The starting design is an 86-residue helical minibinder whose first and third helices lie along the N-terminal helix of its target, an auto-transporter adhesin head GIN domain-containing protein from Bacteroidota.

Target sequence: MKKIILFLLITLNIGFIYGQTDGVSIIINNNKDIIETELNKTITFYIKGLSVSEIDRFKSGLKQIQGIKLHFLTLTNQQLNVANGKIEMTKTYDKKQLITFLGKYNIKEIVINGKPKTVKDFFYKKENGQLITK

Starting design: SDAYKKEVLRRLRTILAVLEFLYEAYEDEPNKSETDYEVLKLLAPAIKQARKSIREVEKERDERVMRGQFATVMIRAIVINDKMPN

Modelled complex:
């Protein structure tokens, strides 16, 4: 009963989200899901808009990027095309390779704590302390 | 636009009301399972996020930011639904 109520609510609202964008989105719920240390950066995220077959290819492609460790990427909801993932990036990760890879999957923005950024703005701006190239 | 903001707020307020109803229903259950406690632990921060998102959308002018706030709340609702039994 409780699950059906929430499921109906989700169903009524999901078309509103997908009707506004036709691309793939990465969603980071909270700034604390980005953890940066002296040695690495870890990001816990959700990704919406990838099909089941695309998720497998996305997982494989992430594993091939220099300096990227994929901890997991698991479908949270297959019907709504939502997955939950966690990656770890060393200080020497191939940022250009990663950005190119995300572009291949039509990922246009990363939403952090409800605030959208373009993929380039996310990676070239601030996330590693030496990002600001003024 | 003002019409888009009103629609986002209407949807967010409805989601919040449903999450609050579910929280009370789970909290009032006399024989909670381990899963029921796990759902409650997800509901509390989702309610907090929904309230915050409503405040952010109320003062926001950029529809992309409104869309991001809405998507964030929706992700939390989806995660809760997947945890719930049945």
């Amino acid at each position: 009963m409780k699950k059906i109520i929430l499921f109906l609510l989700i169903t009524l609202n999901i078309g509103f989200i997908y009707g506004q964008t036709d691309g793939v989105s990465i969603i980071i719920n909270n700034n604390k899901d980005i953890i940066e240390t002296e040695l690495n950066k870890t990001i816990t995220f959700y990704i919406k808009g990838l099909s089941v077959s695309e998720i497998d290819r996305f997982k494989s492609g992430l594993k091939q990027i220099q300096g990227i460790k994929l901890h997991f990427l698991t479908l949270t909801n297959q019907q709504l095309n939502v997955a939950n993932g966690k990656i770890e990036m060393t200080k020497t990760y191939d940022k250009k390779q990663l950005i190119t890879f995300l572009g291949k999957y039509n990922i246009k923005e990363i939403v952090i704590n409800g605030k959208p950024k373009t993929v380039k703005d996310f990676f070239y701006k601030k996330e590693n302390g030496q990002l600001i190239t003024k | 636009s003002d019409a888009y903001k009103k629609e986002v707020l209407r949807r967010l307020r409805t989601i919040l009301a449903v999450l609050e109803f579910l929280y009370e229903a789970y909290e009032d259950e006399p024989n909670k399972s381990e899963t029921d406690y796990e759902v409650l632990k997800l509901l509390a921060p989702a309610i907090k996020q929904a309230r915050k998102s409503i405040r952010e959308v109320e003062k926001e002018r950029d529809e992309r930011v409104m869309r991001g706030q809405f998507a964030t709340v929706m992700i939390r609702a989806i995660v809760i639904n997947d945890k719930m039994p049945n």

Binder helix 1 runs past target K2, L6, L9 and F16. Helix 3 covers target I10, I14 and I17 and reaches the strands at I27 and Y46, while the binder's tail meets target K3. Every structure and every effect on binding described here is computed, and none is measured. Swaps always refer to the binder, and the starting design is the first running best.

Problem: Rank K6R, A77L and D82N against the running best: which is predicted to bind more strongly?

Solution: Neither; they look equivalent, and the swaps are dropped. In helix 3, L77 extends alanine's contact with target I10 to L6 and L9, and N82 adds a hydrogen bond to the target T76 backbone. Position 6 stays off the interface. The contacts do not explain why these additions bring no net gain.

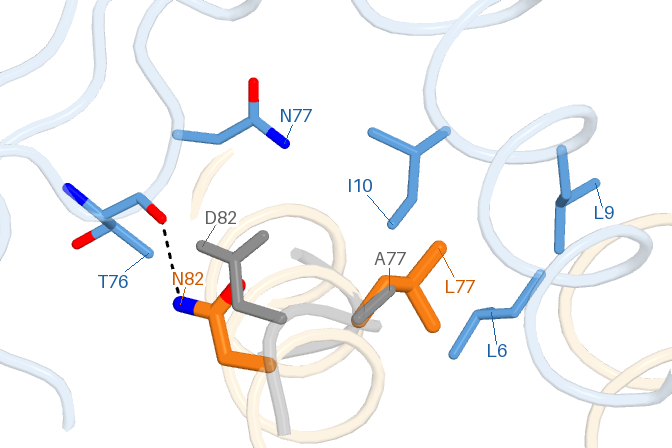
A77L and D82N near target L6, L9, I10, T76 and N77, with old side chains gray, new ones orange and target residues blue. In every panel, a dashed line is a polar contact in that particular model; the text goes by what most predictions agree on, which may be fewer bonds.

Problem: How does the L22V, A77Q, I80V variant compare with the running best in predicted affinity?

Solution: It falls far short, and the model cannot place it reliably. The original residues met target K2 and L6 (from 22), I10 (from 77) and L6 (from 80). A shorter side chain at 22 or a polar one at 77 may suit this greasy surface poorly, but no swap is isolated.

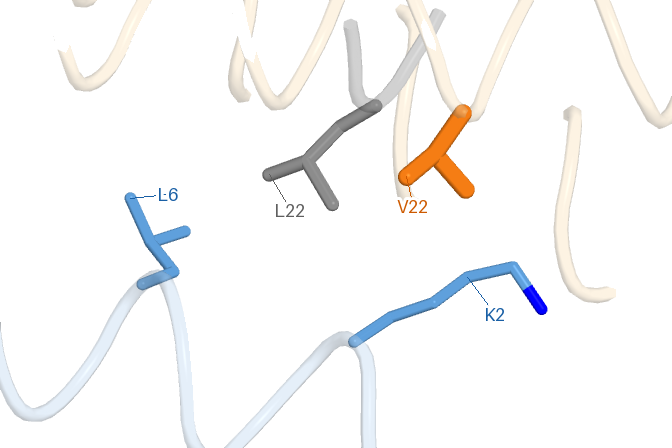
L22V beside target K2 and L6, with the variant overlaid on the earlier pose.

Problem: Rate R67K, Q69K and I75Y together as positive, negative or null for predicted affinity.

Solution: Negative, most likely. K67 keeps target Q20 and adds a hydrogen bond to the I17 backbone, but K69 loses the backbone pairing with target G114. Y75 keeps target I27 while trading Y46 and V82 for K48, so its ring may fit the strands less well than isoleucine.

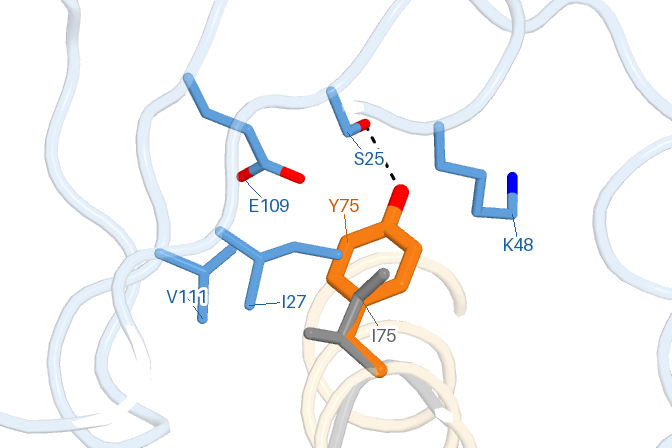
I75Y near target I27 and K48, with the old binder overlaid on the new pose.

Problem: Is the R67K, V79E, N81Y variant expected to lose or gain affinity?

Solution: It is expected to lose affinity. K67 adds a salt bridge to target D22, and E79 replaces valine's packing on target Y46 with a hydrogen bond. Y81 still lies against target K3, L6, F7 and I10, but lacks asparagine's hydrogen bond to the K3 backbone. These mixed changes leave the cause unclear.

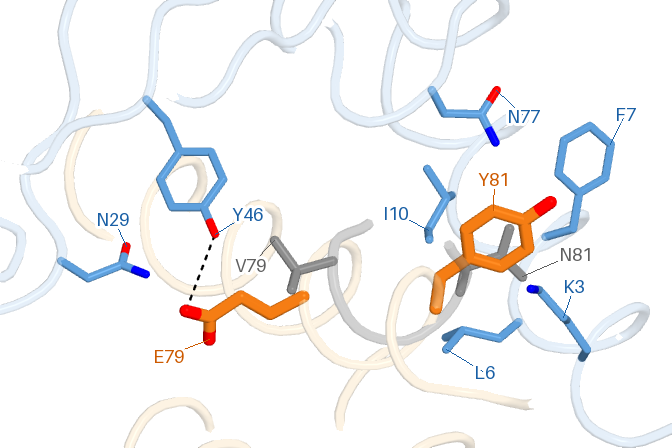
N81Y and V79E near target K3, L6, F7, I10 and Y46.

Problem: Good or bad for predicted binding: F70H, I78L and N81F?

Solution: Bad. H70 hydrogen-bonds to target N13 where phenylalanine rested against it, and F81 gives up asparagine's bond to the target K3 backbone. L78 shifts from target I10 and L80 toward T76 and V82, while binder M74 loses target I14. Thinner coverage of the target's helix may be the cost.

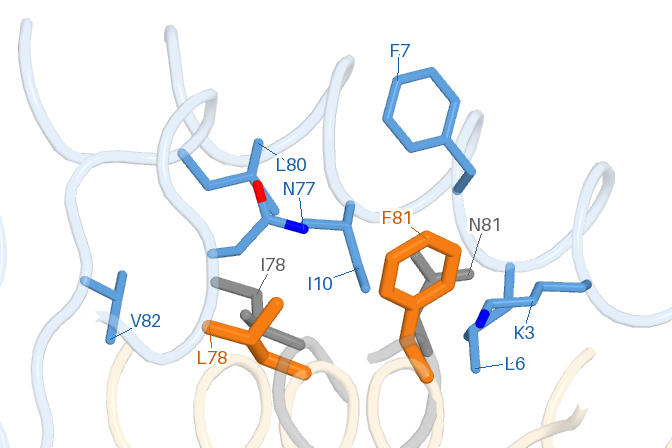
N81F and I78L near target K3, F7, I10, L80 and V82.

Problem: What happens to predicted affinity when R76Y, I78F and P85Y are introduced?

Solution: It falls steeply. Y76 and Y85 turn glancing contacts with target N29 and K3 into packing. F78 reaches target I14 and V82, just as binder M74 and I75 lose those same partners. The bulky ring may be crowding out its neighbours.

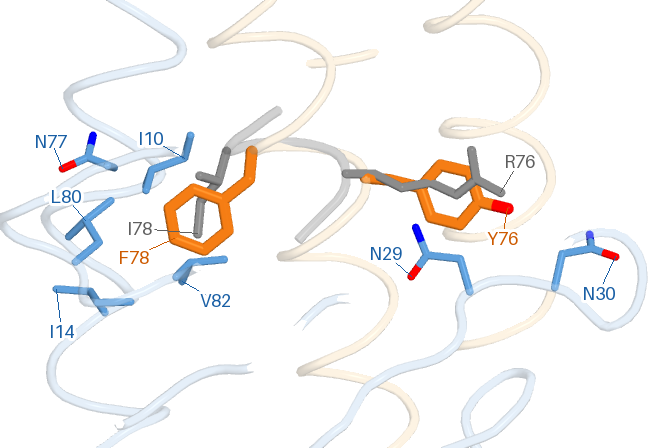
I78F and R76Y near target I10, I14, N29, L80 and V82.

Problem: Rank E7Q, L22P and A25Q against the running best: which is predicted to bind more strongly?

Solution: The running best. Q7 retains target F16, but P22 leaves target K2 and L6, and Q25 merely brushes target M1 instead of resting on K2. Binder Y26 loses target K2 too. Proline cannot donate a helical backbone hydrogen bond and may distort this end of helix 1.

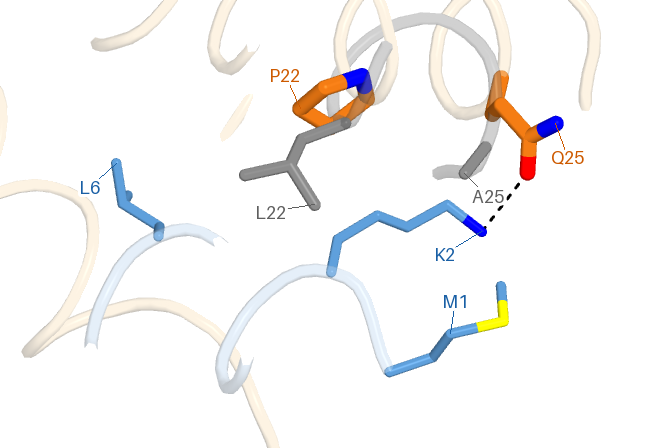
L22P and A25Q near target M1, K2 and L6.

Problem: How does the Y4T, L22D, N81Y variant compare in predicted affinity?

Solution: It falls short of the running best. T4 loses tyrosine's packing on target F16 and Q20, along with the Q20 hydrogen bond. D22 keeps target K2 but not the hydrophobic L6, and Y81 sits as it did earlier. Weaker anchoring at both ends of helix 1 is a plausible cause.

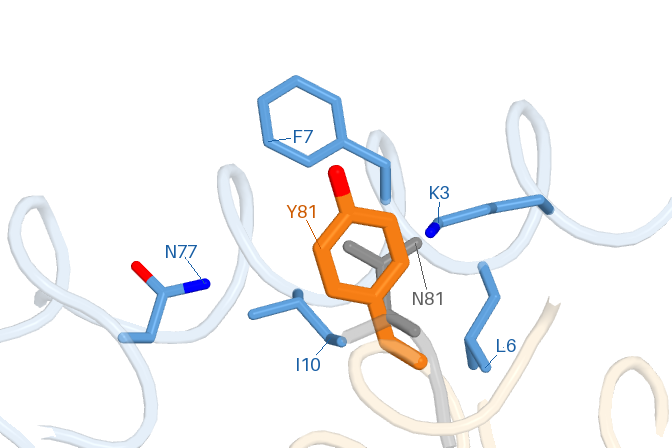
N81Y near target K3, L6, F7, I10 and N77.

Problem: Rate A25V, Y26W and V79I as positive, negative or null for predicted affinity.

Solution: Strongly negative, most likely, with no dependable bound structure. Binder A25 and Y26 lay against target K2, and V79 against target Y46. All three swaps add bulk, so crowding is possible, though there are no new contacts to inspect.

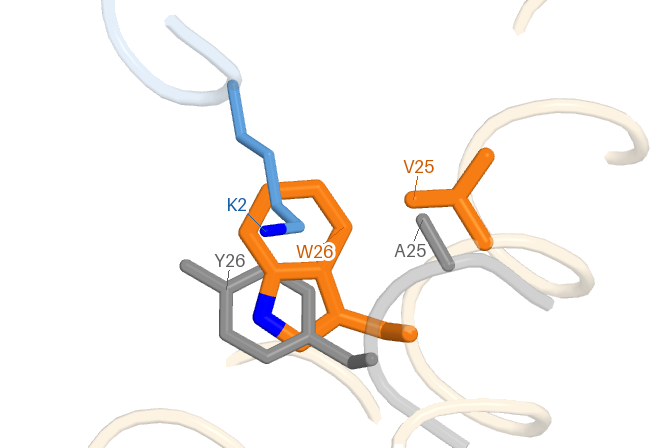
Y26W and A25V beside target K2, with the variant overlaid on the earlier pose.

Problem: Is the Q49R, N81Y, D82E variant expected to lose or gain affinity?

Solution: It is expected to gain, and becomes the running best with all three swaps. From helix 2, R49 hydrogen-bonds to the side chain and backbone of target N113, which glutamine only grazed. The longer E82 keeps target T76 and adds a hydrogen bond to N77. Y81 repeats the contacts it made in two losing trials, so the added polar reach of its partners is the likelier explanation.

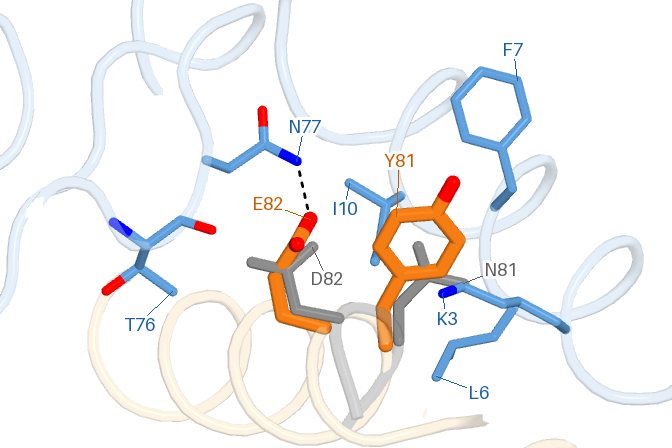
N81Y and D82E near target K3, F7, I10, T76 and N77.

Problem: Good or bad for predicted binding: Y4R, L22F and E82M?

Solution: Very bad, and the binder's placement becomes uncertain. The swaps remove the ring on target F16 and Q20, enlarge the residue on target K2 and L6, and remove the carboxylate bonded to target N77. Any of these could contribute.

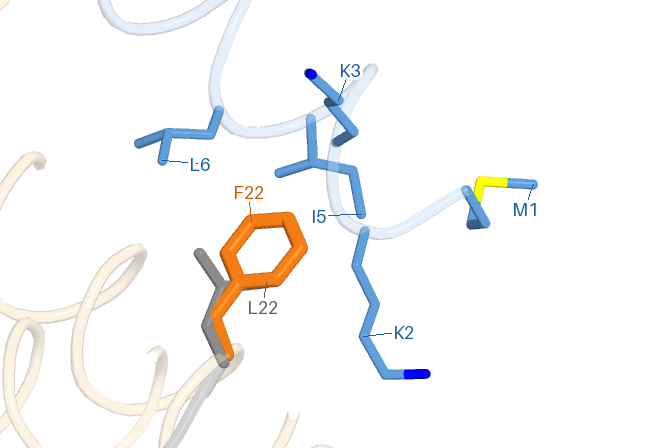
L22F near target K2, I5 and L6, with the variant overlaid on the earlier pose.

Problem: What happens to predicted affinity when F21R, E29Q and I78M are introduced?

Solution: It falls. R21 loses phenylalanine's faint contact with target I5, Q29 gains a hydrogen bond to target K2, and M78 meets target I10 and L80 just as isoleucine did. The contacts offer no clear explanation.

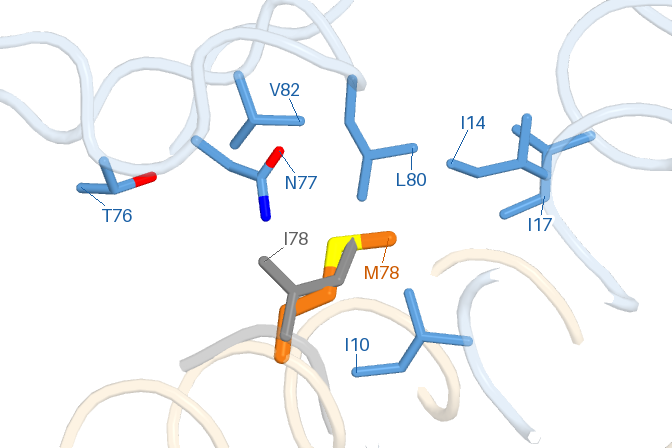
I78M near target I10, I14 and L80.

Problem: Rank I15K, V79P and E82W against the running best: which is predicted to bind more strongly?

Solution: The running best, by a wide margin; the variant finds no convincing placement. Lysine puts a charge where isoleucine met target L9, and proline may disrupt helix 3 at target Y46. Tryptophan replaces the glutamate bonded to target N77.

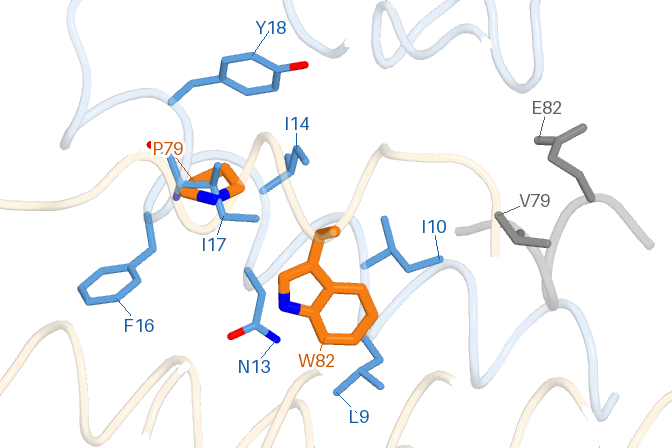
E82W and V79P with target L9, I10, N13, I14, F16 and I17, the variant overlaid on the earlier pose.

Problem: How does the A71Q, R76Y, V79E variant compare in predicted affinity?

Solution: It outperforms the running best and replaces it, carrying all three swaps forward. Y76 rests on target N29 and hydrogen-bonds to N30, both of which arginine only skimmed. E79 keeps valine's packing on target Y46 and adds a hydrogen bond, while Q71 makes only light contacts. This polar edge seems to welcome hydrogen-bonding partners, but R76Y and V79E each appeared in a losing trial, so their company matters.

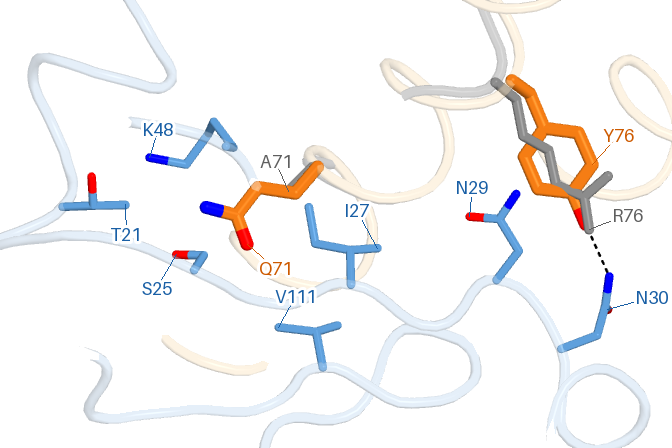
A71Q and R76Y near target S25, I27, N29 and N30.

Problem: Rate L22H, Y26F and R49Q as positive, negative or null for predicted affinity.

Solution: Strongly negative, most likely. H22 hardly reaches target K2 and L6, and F26 moves from target K2 to M1. Q49 loses arginine's hydrogen bonds to target N29 and N113, and the bond from binder Y76 to target N30 goes too. Two separate anchors appear to loosen at once.

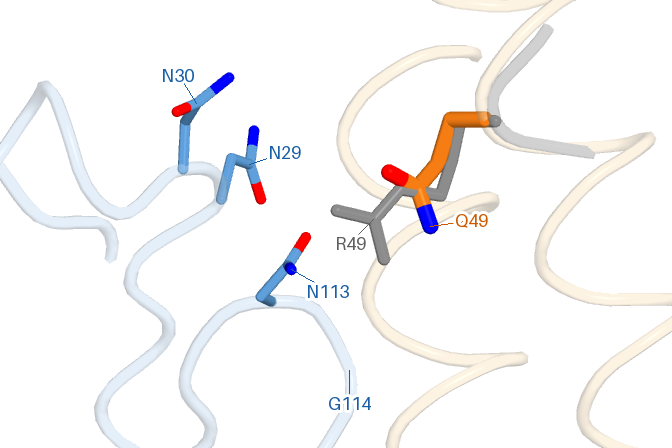
R49Q near target N29, N30, N113 and G114.

Problem: Is the R64G, I78M, E82M variant expected to lose or gain affinity?

Solution: It is expected to lose affinity. M78 trades target I10 for V82, and M82 keeps target T76 but loses the N77 hydrogen bond. R64 had little target contact by this stage, though glycine may destabilise helix 3.

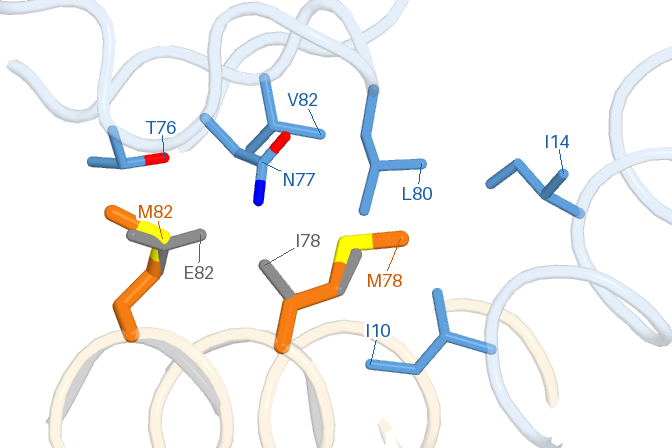
I78M and E82M near target I10, T76, N77, L80 and V82.

Problem: Good or bad for predicted binding: K5R, A77L and I80V?

Solution: Good, and all three enter the running best. L77 spans target L6, L9 and I10, where alanine reached only I10. V80 keeps target L6, and position 5 stays off the interface. Binder Q71 also gains a hydrogen bond to target S25. Fuller hydrophobic packing may help, although A77L made the same contacts in the first trial without a net gain.

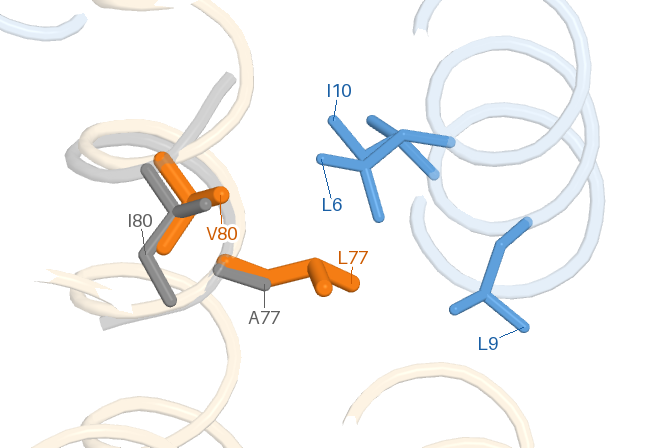
A77L and I80V against target L6, L9 and I10.

Problem: What happens to predicted affinity when Y4S, R67S and Y76Q are introduced?

Solution: It falls. S4 loses target F16 and Q20, and S67 gives up arginine's packing on target I17 and T21. Q76 only grazes target N29 and loses the N30 hydrogen bond. These smaller side chains probably cannot bridge the gaps.

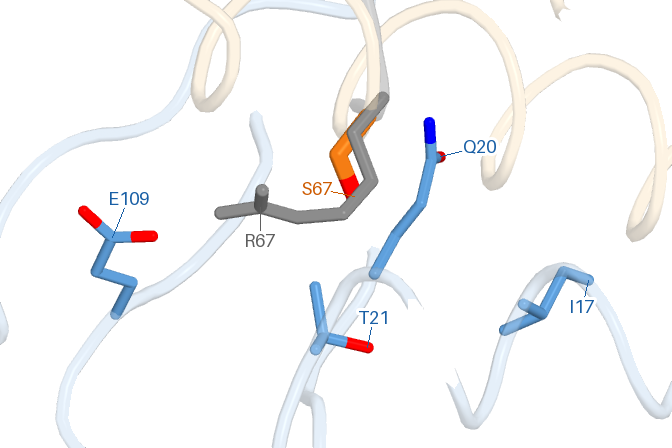
R67S near target I17, Q20 and T21.

Problem: Rank Q69H, M74E and E79W against the running best: which is predicted to bind more strongly?

Solution: The running best. H69 preserves the backbone pairing with target G114, and W79 still packs and hydrogen-bonds at target Y46. E74 abandons target I10, N13 and I14 for a salt bridge with K48. That ion pair probably does not repay the lost packing.

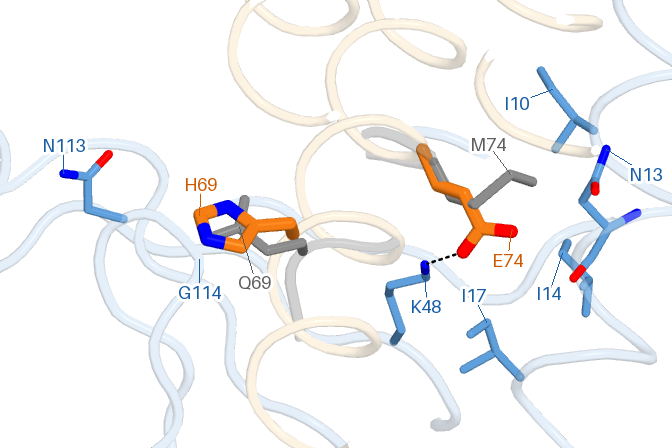
M74E and Q69H near target I10, N13, I14, K48 and G114.

The best design overall combines K5R, Q49R, A71Q, R76Y, A77L, V79E, I80V, N81Y and D82E. It is predicted to bind far better than the start, with a confidently modelled interface.

Final design: SDAYRKEVLRRLRTILAVLEFLYEAYEDEPNKSETDYEVLKLLAPAIKRARKSIREVEKERDERVMRGQFQTVMIYLIEVYEKMPN

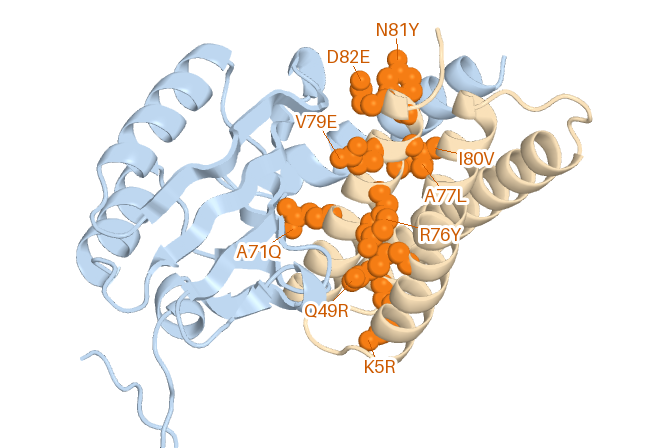
The final complex, with the target pale blue, the binder pale orange and side chains that differ from the start as orange spheres.

Because swaps came in groups, each preference is an inference. Along the target's N-terminal helix, the predictions favor hydrophobic coverage from binder I15, L22, M74, L77 and V80, with aromatic rings at 4 and 70 against target F16. Binder Y81 fits beside target F7, though it shows no consistent benefit. Isoleucine is favored at 75 and 78, facing target I27 and L80 respectively.

Around that core, the predictions favor long side chains that can hydrogen-bond: R49 to target N29 and N113, Q71 to target S25, Y76 to target N30, E79 to target Y46 and E82 to target N77. They argue against proline within the helices, charges at 15 or 74, extra bulk at 75 or 78, and small residues at 4. Binder L22 is best left alone, since every variant that replaced it was predicted to bind less well.